Engineer: The target is a phospholipase A2 domain-containing protein from Bacillales, possibly just one domain of it: MGNYGKYCGKGNKGGTAIDDLDRACKAHDACFLGMFNVSEKNKKCNIAFVSKLLPIVQKTSITSYKGIYARGALKIFSKNT

The starting design is a 69-residue minibinder: SSDDSDDSPATILKAGKDFAEMVNDELGGSKKVDEAIARLEAAAGDKEKLLKALDDVLDVIADEMAKKS

Co-folded model of the target and the binder:
Amino acid sequence: MGNYGKYCGKGNKGGTAIDDLDRACKAHDACFLGMFNVSEKNKKCNIAFVSKLLPIVQKTSITSYKGIYARGALKIFSKNT
Amino acid sequence: SSDDSDDSPATILKAGKDFAEMVNDELGGSKKVDEAIARLEAAAGDKEKLLKALDDVLDVIADEMAKKS
Repeated sequence: MGNYGKYCGKGNKGGTAIDDLDRACKAHDACFLGMFNVSEKNKKCNIAFVSKLLPIVQKTSITSYKGIYARGALKIFSKNT
Repeated sequence: SSDDSDDSPATILKAGKDFAEMVNDELGGSKKVDEAIARLEAAAGDKEKLLKALDDVLDVIADEMAKKS
């Protein structure tokens, strides 16, 4: 997955999440760290992430990188639940 | 930089291409993603076509990511 903010994509940068999308990514990252079962964290963590992405997609424009990232992530993680 | 997203064709193209290229690098390079990006670039002259091509790029990426899971 590509990069956005501090927590979206590979390479957790740490620090304060920059906005709602980055907070959703931070929560998704933290969900993986709190679960050692790969199958369980793929399903539960992705479902929770998609639920947070939906309102973000609704309020962002596809003409911004944030809007494109949120929509791309929604499509990807909706298929990989 | 603007409060609202700039919705010019050039801004849409740059943002979509930047995202798609980053994800494609994670995939190890997918020809289908490359072809979808090319269709996005070809649609740069018409905002409506560009938005449809962008949605297609995102769908192709999602399909390619699903194949790796």

Where do they meet?

Analyst: Every structure and outcome here is a computed prediction, with nothing measured at the bench. The binder's first and third helices lie against a target helix spanning Y65 to N80, the preceding loop and the target's N-terminus. Binder F19, L54, L58 and A62 supply nonpolar contacts, while D55, D59 and D63 form salt bridges with target K75 and K79.

Engineer: The first candidate changes the binder's D to R at position 6, D to E at 7, L to M at 54 and L to I at 58. Both aspartates meet target T63, D6 only faintly. L54 rests on target I62 and I68, and L58 on R71, G72 and K75. What happens?

Analyst: It is far less likely to bind, by the model, and has no reliable placement. Reshaping both leucines may spoil the fit, though no single mutation can be blamed.

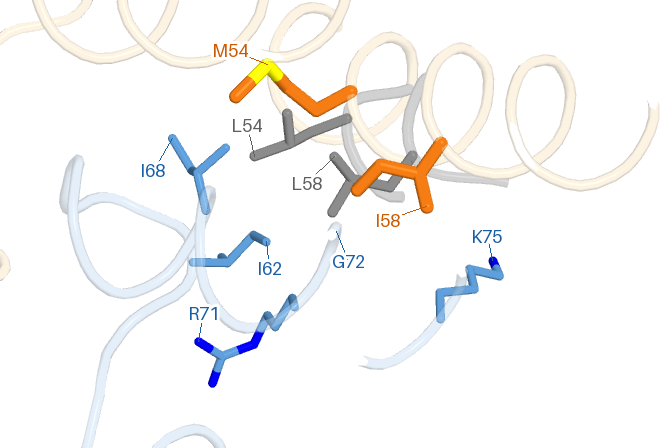
L to I at position 58 and L to M at 54, with old side chains gray, new ones orange, and target I62, I68, R71, G72 and K75 blue. The close-ups each come from a single predicted structure, whose polar contacts are dashed; the text goes by what most predictions agree on, which may be fewer bonds.

Engineer: What about A to V at position 62 and A to G at 66? A62 sits against target K75, I76 and K79, and A66 grazes N80.

Analyst: A large predicted loss, so the start remains the running best. No clear binding arrangement emerges. Branched valine may crowd the target helix, and glycine may loosen the binder's own.

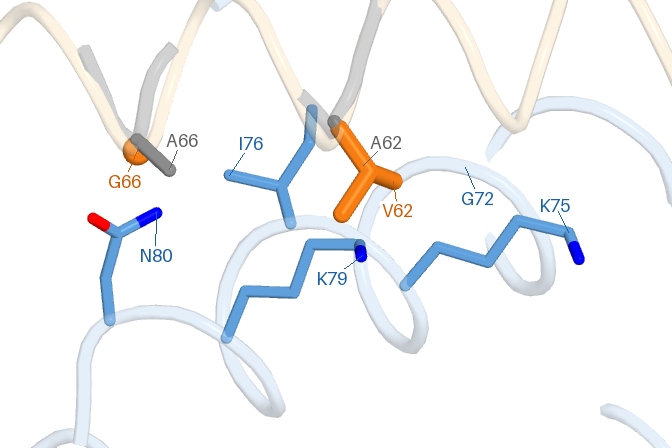
A to V at position 62 and A to G at 66, overlaid on the earlier pose beside target K75, I76, K79 and N80.

Engineer: Take D to P at position 6, A to G at 15, K to R at 47 and E to K at 48. D6 brushes target T63, A15 brushes S64, Y65 and I68, and the others lack steady contacts.

Analyst: This is favored by the calculation and becomes the running best. P6 and R47 lightly touch target T63, and G15 skims Y65 and I68. Such faint contacts don't explain the gain.

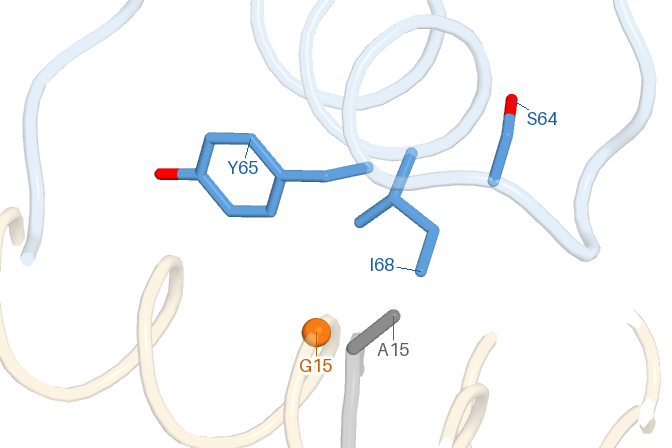
A to G at position 15, near target S64, Y65 and I68.

Engineer: And F to P at position 19 with D to W at 59? F19 covers target Y65, I68, Y69 and G72, while D59 pairs with K75.

Analyst: That is predicted to be very damaging, and the binder's placement becomes uncertain. Proline removes the aromatic ring and probably disrupts the first helix, while tryptophan cannot keep the salt bridge.

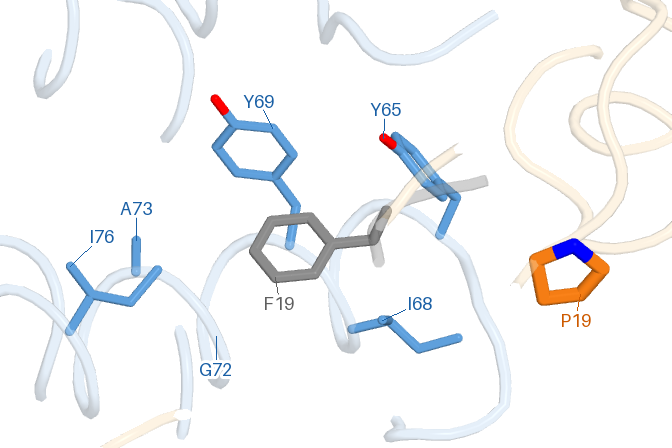
F to P at position 19, overlaid on the earlier pose beside target Y65, I68, Y69 and G72.

Engineer: How about E to A at position 35 and I to S at 61? E35 has no regular partner, and I61 leans on target I76.

Analyst: A predicted gain, and both carry forward. Neither new residue holds a target contact, but the first helix sits differently. Binder T11 meets target S64, and binder K14 and D18 reach target Y65, D18 by a hydrogen bond, while F19 leaves target Y65 and I68. That resettling may account for the benefit.

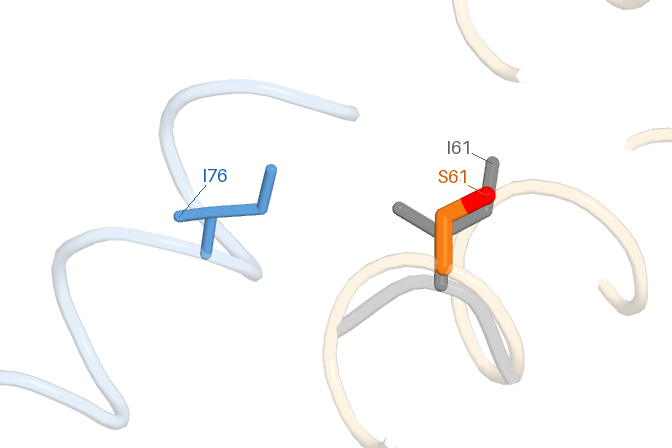
I to S at position 61, with target I76.

Engineer: Next is M to F at position 22 and A to W at 66. M22 now contacts target N3 and Y69, and A66 contacts K79.

Analyst: The pair is disfavored by the calculation. F22 moves to target G2 and G9, while W66 lies against target K79 and N80 and hydrogen-bonds to the backbone of I76. Perhaps these additions fail to replace flexible methionine's fit against target Y69.

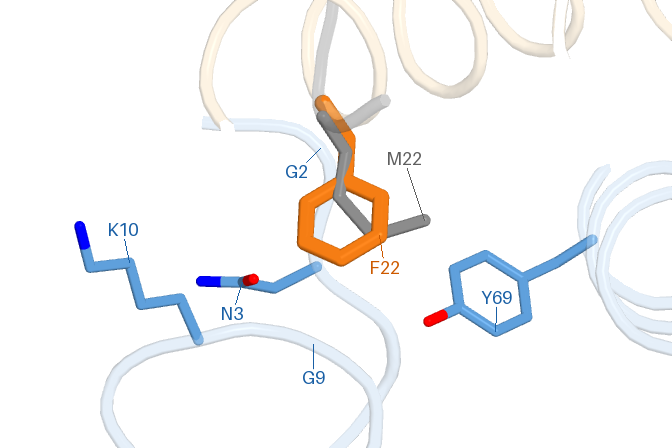
M to F at position 22, among target G2, N3, G9, K10 and Y69.

Engineer: Consider A to G at position 62, D to T at 63 and A to L at 66. All three touch target K79, D63 through a salt bridge, and A62 also meets K75 and I76.

Analyst: They are predicted to be harmful. L66 reaches target K79 and N80, but G62 only grazes I76, T63 has no lasting contact, and binder D59 loses its bridge to target K75. Lost packing and charge pairing plausibly outweigh what leucine adds.

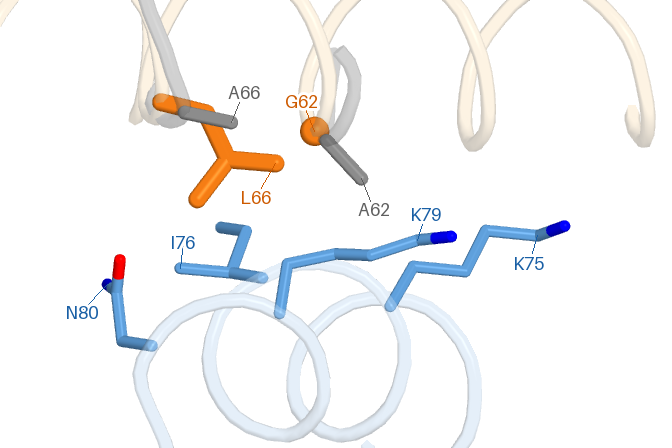
A to G at position 62 and A to L at 66, with target K75, I76, K79 and N80.

Engineer: What of G to L at position 16 and D to I at 55? G16 just reaches target I68, and D55 bridges to K75.

Analyst: The predicted loss is large. L16 presses on target I68, and I55 trades the bridge for a faint touch on I62. Binder D7 shifts from target T63 to S64 and Y65, which lose binder T11 and K14. Added bulk may displace the first helix, compounding the missing charge.

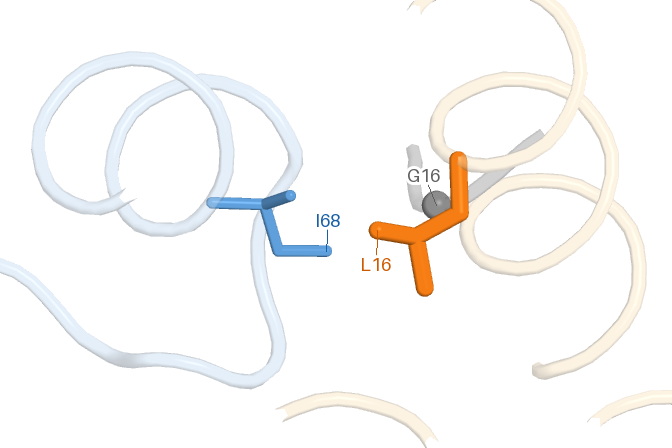
G to L at position 16, beside target I68.

Engineer: Suppose F to Y at position 19 comes with L to W at 54. F19 now lies on target Y69, G72, A73 and I76, and L54 on I62 and I68.

Analyst: The calculation strongly disfavors it and gives no dependable complex. Tyrosine may bury a hydroxyl without a partner, or tryptophan may be too large.

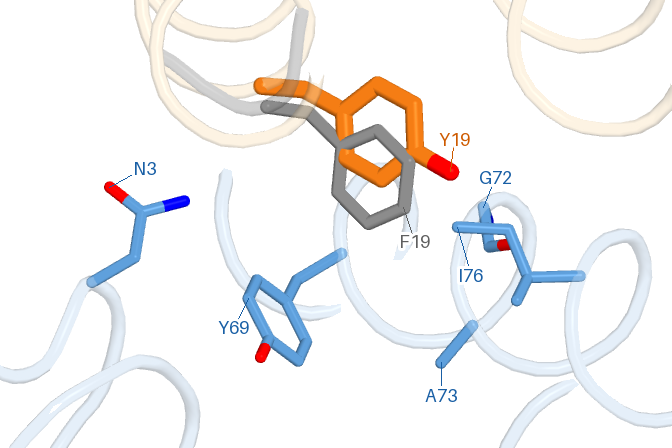
F to Y at position 19, overlaid on the earlier pose beside target Y69, G72, A73 and I76.

Engineer: And the same F to Y at position 19 with L to V at 58, where leucine covers target R71, G72 and K75?

Analyst: Far less likely to bind, by the model, again without trustworthy contacts. Tyrosine is a shared suspect but never appears alone, and valine may be too short to fill the space over target G72.

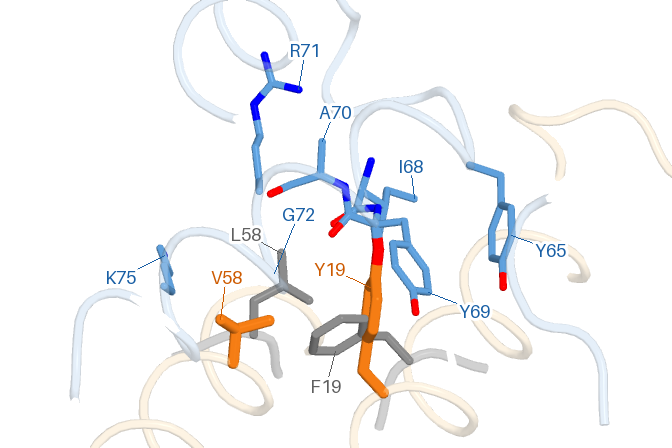
F to Y at position 19 and L to V at 58, with target Y69, R71, G72 and K75.

Engineer: Another candidate has P to L at position 9, K to E at 32 and D to E at 34. None of the old residues consistently touches the target.

Analyst: It is predicted to be advantageous and becomes the running best. The new residues also lack steady contacts, so the interface offers no explanation. Leucine and glutamate generally suit helices better than proline and aspartate, which could steady the fold.

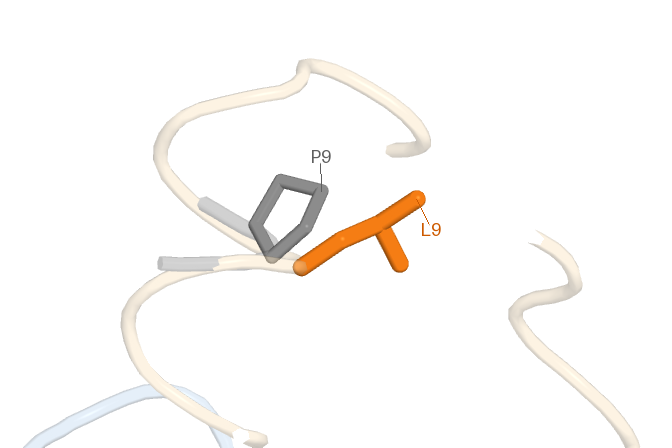
P to L at position 9, with no target residue near enough to draw.

Engineer: Now I to Q at position 12, R to Y at 47, L to V at 54 and A to S at 62. I12 rests on target T63, which R47 brushes. L54 meets target I62 and I68, and A62 meets K75, I76 and K79.

Analyst: Together they are predicted to be very harmful, leaving no convincing placement. Shortening one nonpolar contact and making two others polar is a plausible cause.

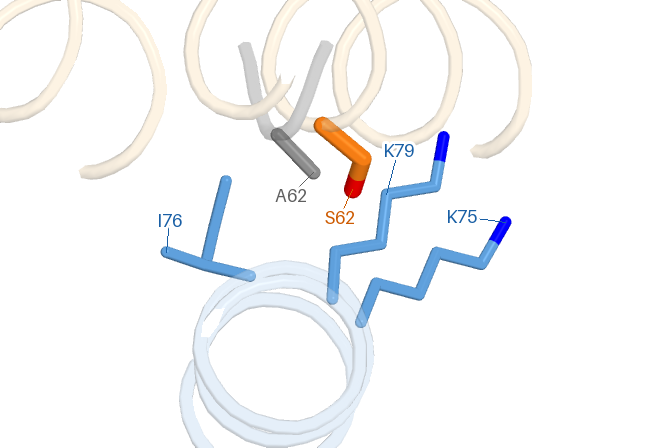
A to S at position 62, with target K75, I76 and K79.

Engineer: What about D to L at position 3 and L to A at 51? D3 is in a loop without a steady partner, and L51 skims target I62.

Analyst: More likely to bind, by the model, so both are kept. L3 grazes target T63, and A51 still skims I62. Binder I12 settles onto target I62, while K14's contact and D18's hydrogen bond with target Y65 disappear, as does F19's contact with A73. The smaller alanine may let I12 approach, though that is uncertain.

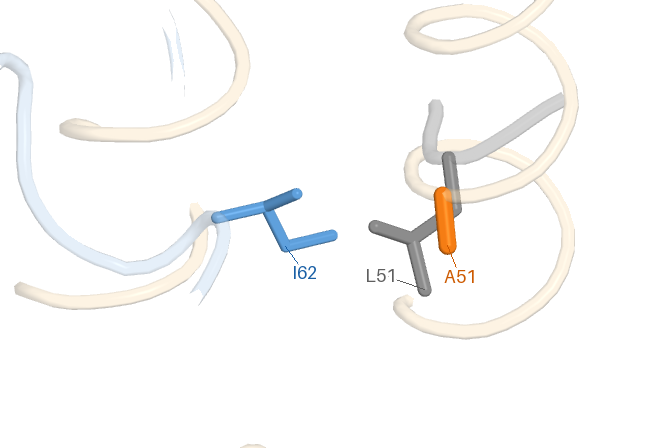
L to A at position 51, beside target I62.

Engineer: How do F to E at position 19, L to F at 54 and A to V at 66 fare? F19 covers target Y69, G72 and I76, L54 covers I62 and I68, and A66 brushes N80.

Analyst: They bring a large predicted loss, with no credible bound arrangement. Glutamate would put a charge on a largely nonpolar patch, though the bulkier residues at 54 and 66 may contribute.

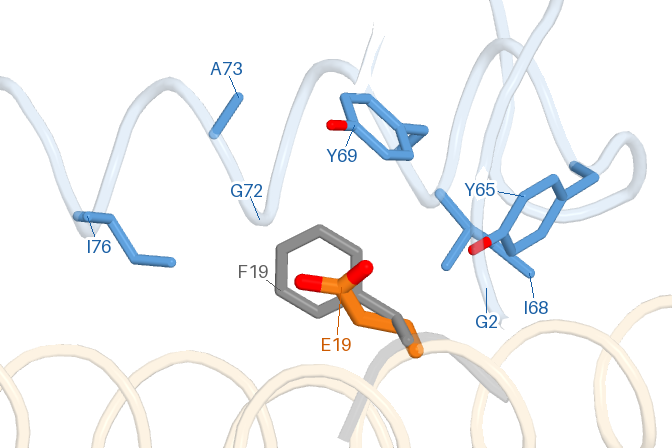
F to E at position 19, overlaid on the earlier pose beside target Y69, G72 and I76.

Engineer: Take L to P at position 3, F to L at 19 and L to R at 58. L3 grazes target T63, F19 has those same partners, and L58 lies on target R71, G72 and K75.

Analyst: This is heavily disfavored by the calculation, and its contacts cannot be assigned. Arginine may be repelled by target R71 and K75, and leucine offers less surface than the ring.

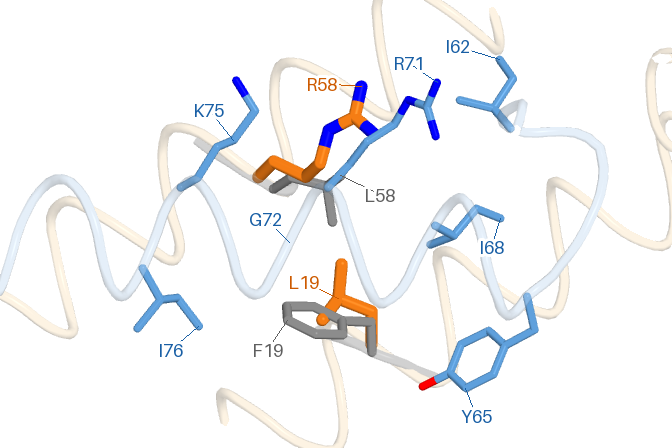
L to R at position 58 and F to L at 19, overlaid on the earlier pose beside target R71, G72, K75 and I76.

Engineer: And S to Q at position 8 with D to Y at 59? S8 touches target T63, and D59 both lies against and bridges to K75.

Analyst: They are predicted to be tolerated, with about no change, so the running best stands. Q8 keeps target T63, Y59 only brushes K75, and binder A66 gains target K79. This bridge seems dispensable, perhaps because binder D55 also pairs with K75.

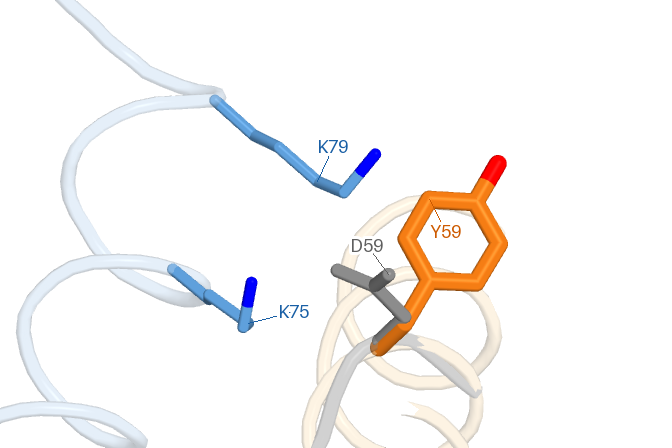
D to Y at position 59, with target K75 and K79.

Engineer: Consider G to M at position 15, E to Y at 26 and L to T at 58. G15 skims target Y65 and I68, E26 bridges to K10, and L58 covers R71, G72 and K75.

Analyst: That is predicted to be severely damaging, with no settled placement. Threonine, like isoleucine and valine, branches close to the backbone and may not reproduce leucine's fit. Crowding at 15 or losing the bridge could also matter.

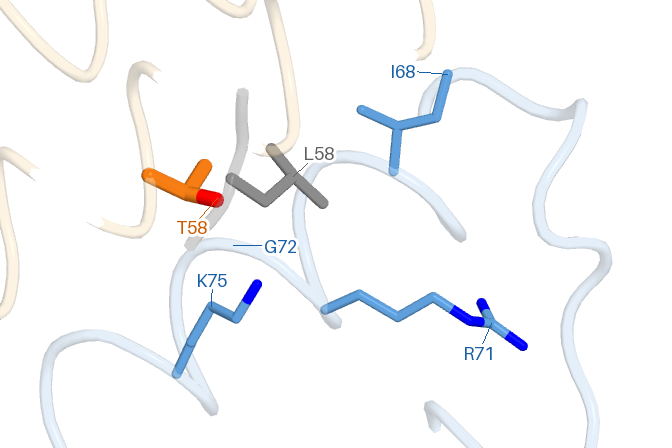
L to T at position 58, with target I68, R71, G72 and K75.

Engineer: What of R to H at position 47, A to D at 51 and D to N at 63? R47 and A51 lightly touch target I62, and D63 pairs with K79.

Analyst: They are predicted to be harmless but bring no clear gain, and are not kept. H47 loses its contact, D51 rests on target I62, and N63 hydrogen-bonds to target K79, which binder A66 also reaches. These contacts may compensate for the salt bridge.

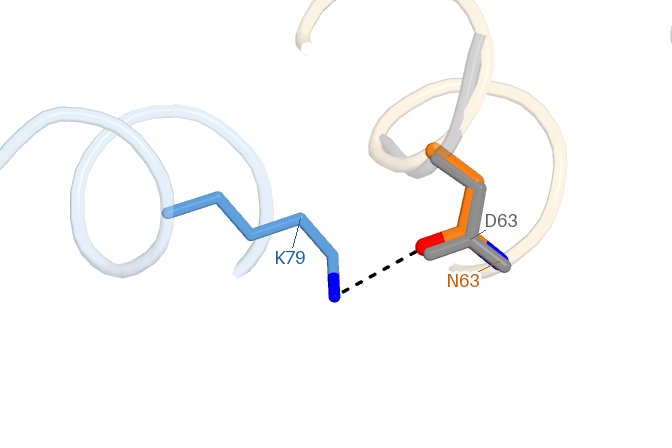
D to N at position 63, beside target K79.

Engineer: Which design is best overall?

Analyst: The candidate that adds L3 and A51 to the earlier retained mutations. It has a confidently modelled interface and is far more likely to bind than the start, by the model: SSLDSPDSLATILKGGKDFAEMVNDELGGSKEVEAAIARLEAAAGDRKKLAKALDDVLDVSADEMAKKS

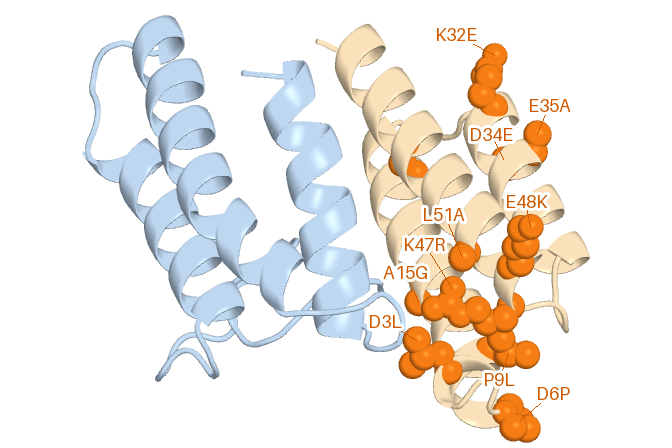
The final complex, with the target pale blue, the binder pale orange and side chains that differ from the start as orange spheres.

Engineer: So what does this target want from a binder?

Analyst: The predictions favor a closely fitted nonpolar core: phenylalanine at 19 and leucine at 58 over target G72, leucine at 54 against target I62 and I68, and small alanine at 62 against target K75, I76 and K79. Every candidate altering these fares worse, although always alongside other mutations. Around them, binder S8, T11 and I12 line the target's I62 to S64 loop, D18 meets target Y65, and M22 meets target G2 and Y69.

Acidic binder residues at 26, 55, 59 and 63 face the target's lysines, with some freedom at 59 and 63. The predicted gains come from mutations outside the core, some with no target contact. The calculation favors exploring there while avoiding charge, polar groups, proline or altered bulk in the core, and it suggests caution with large residues at 15 and 16.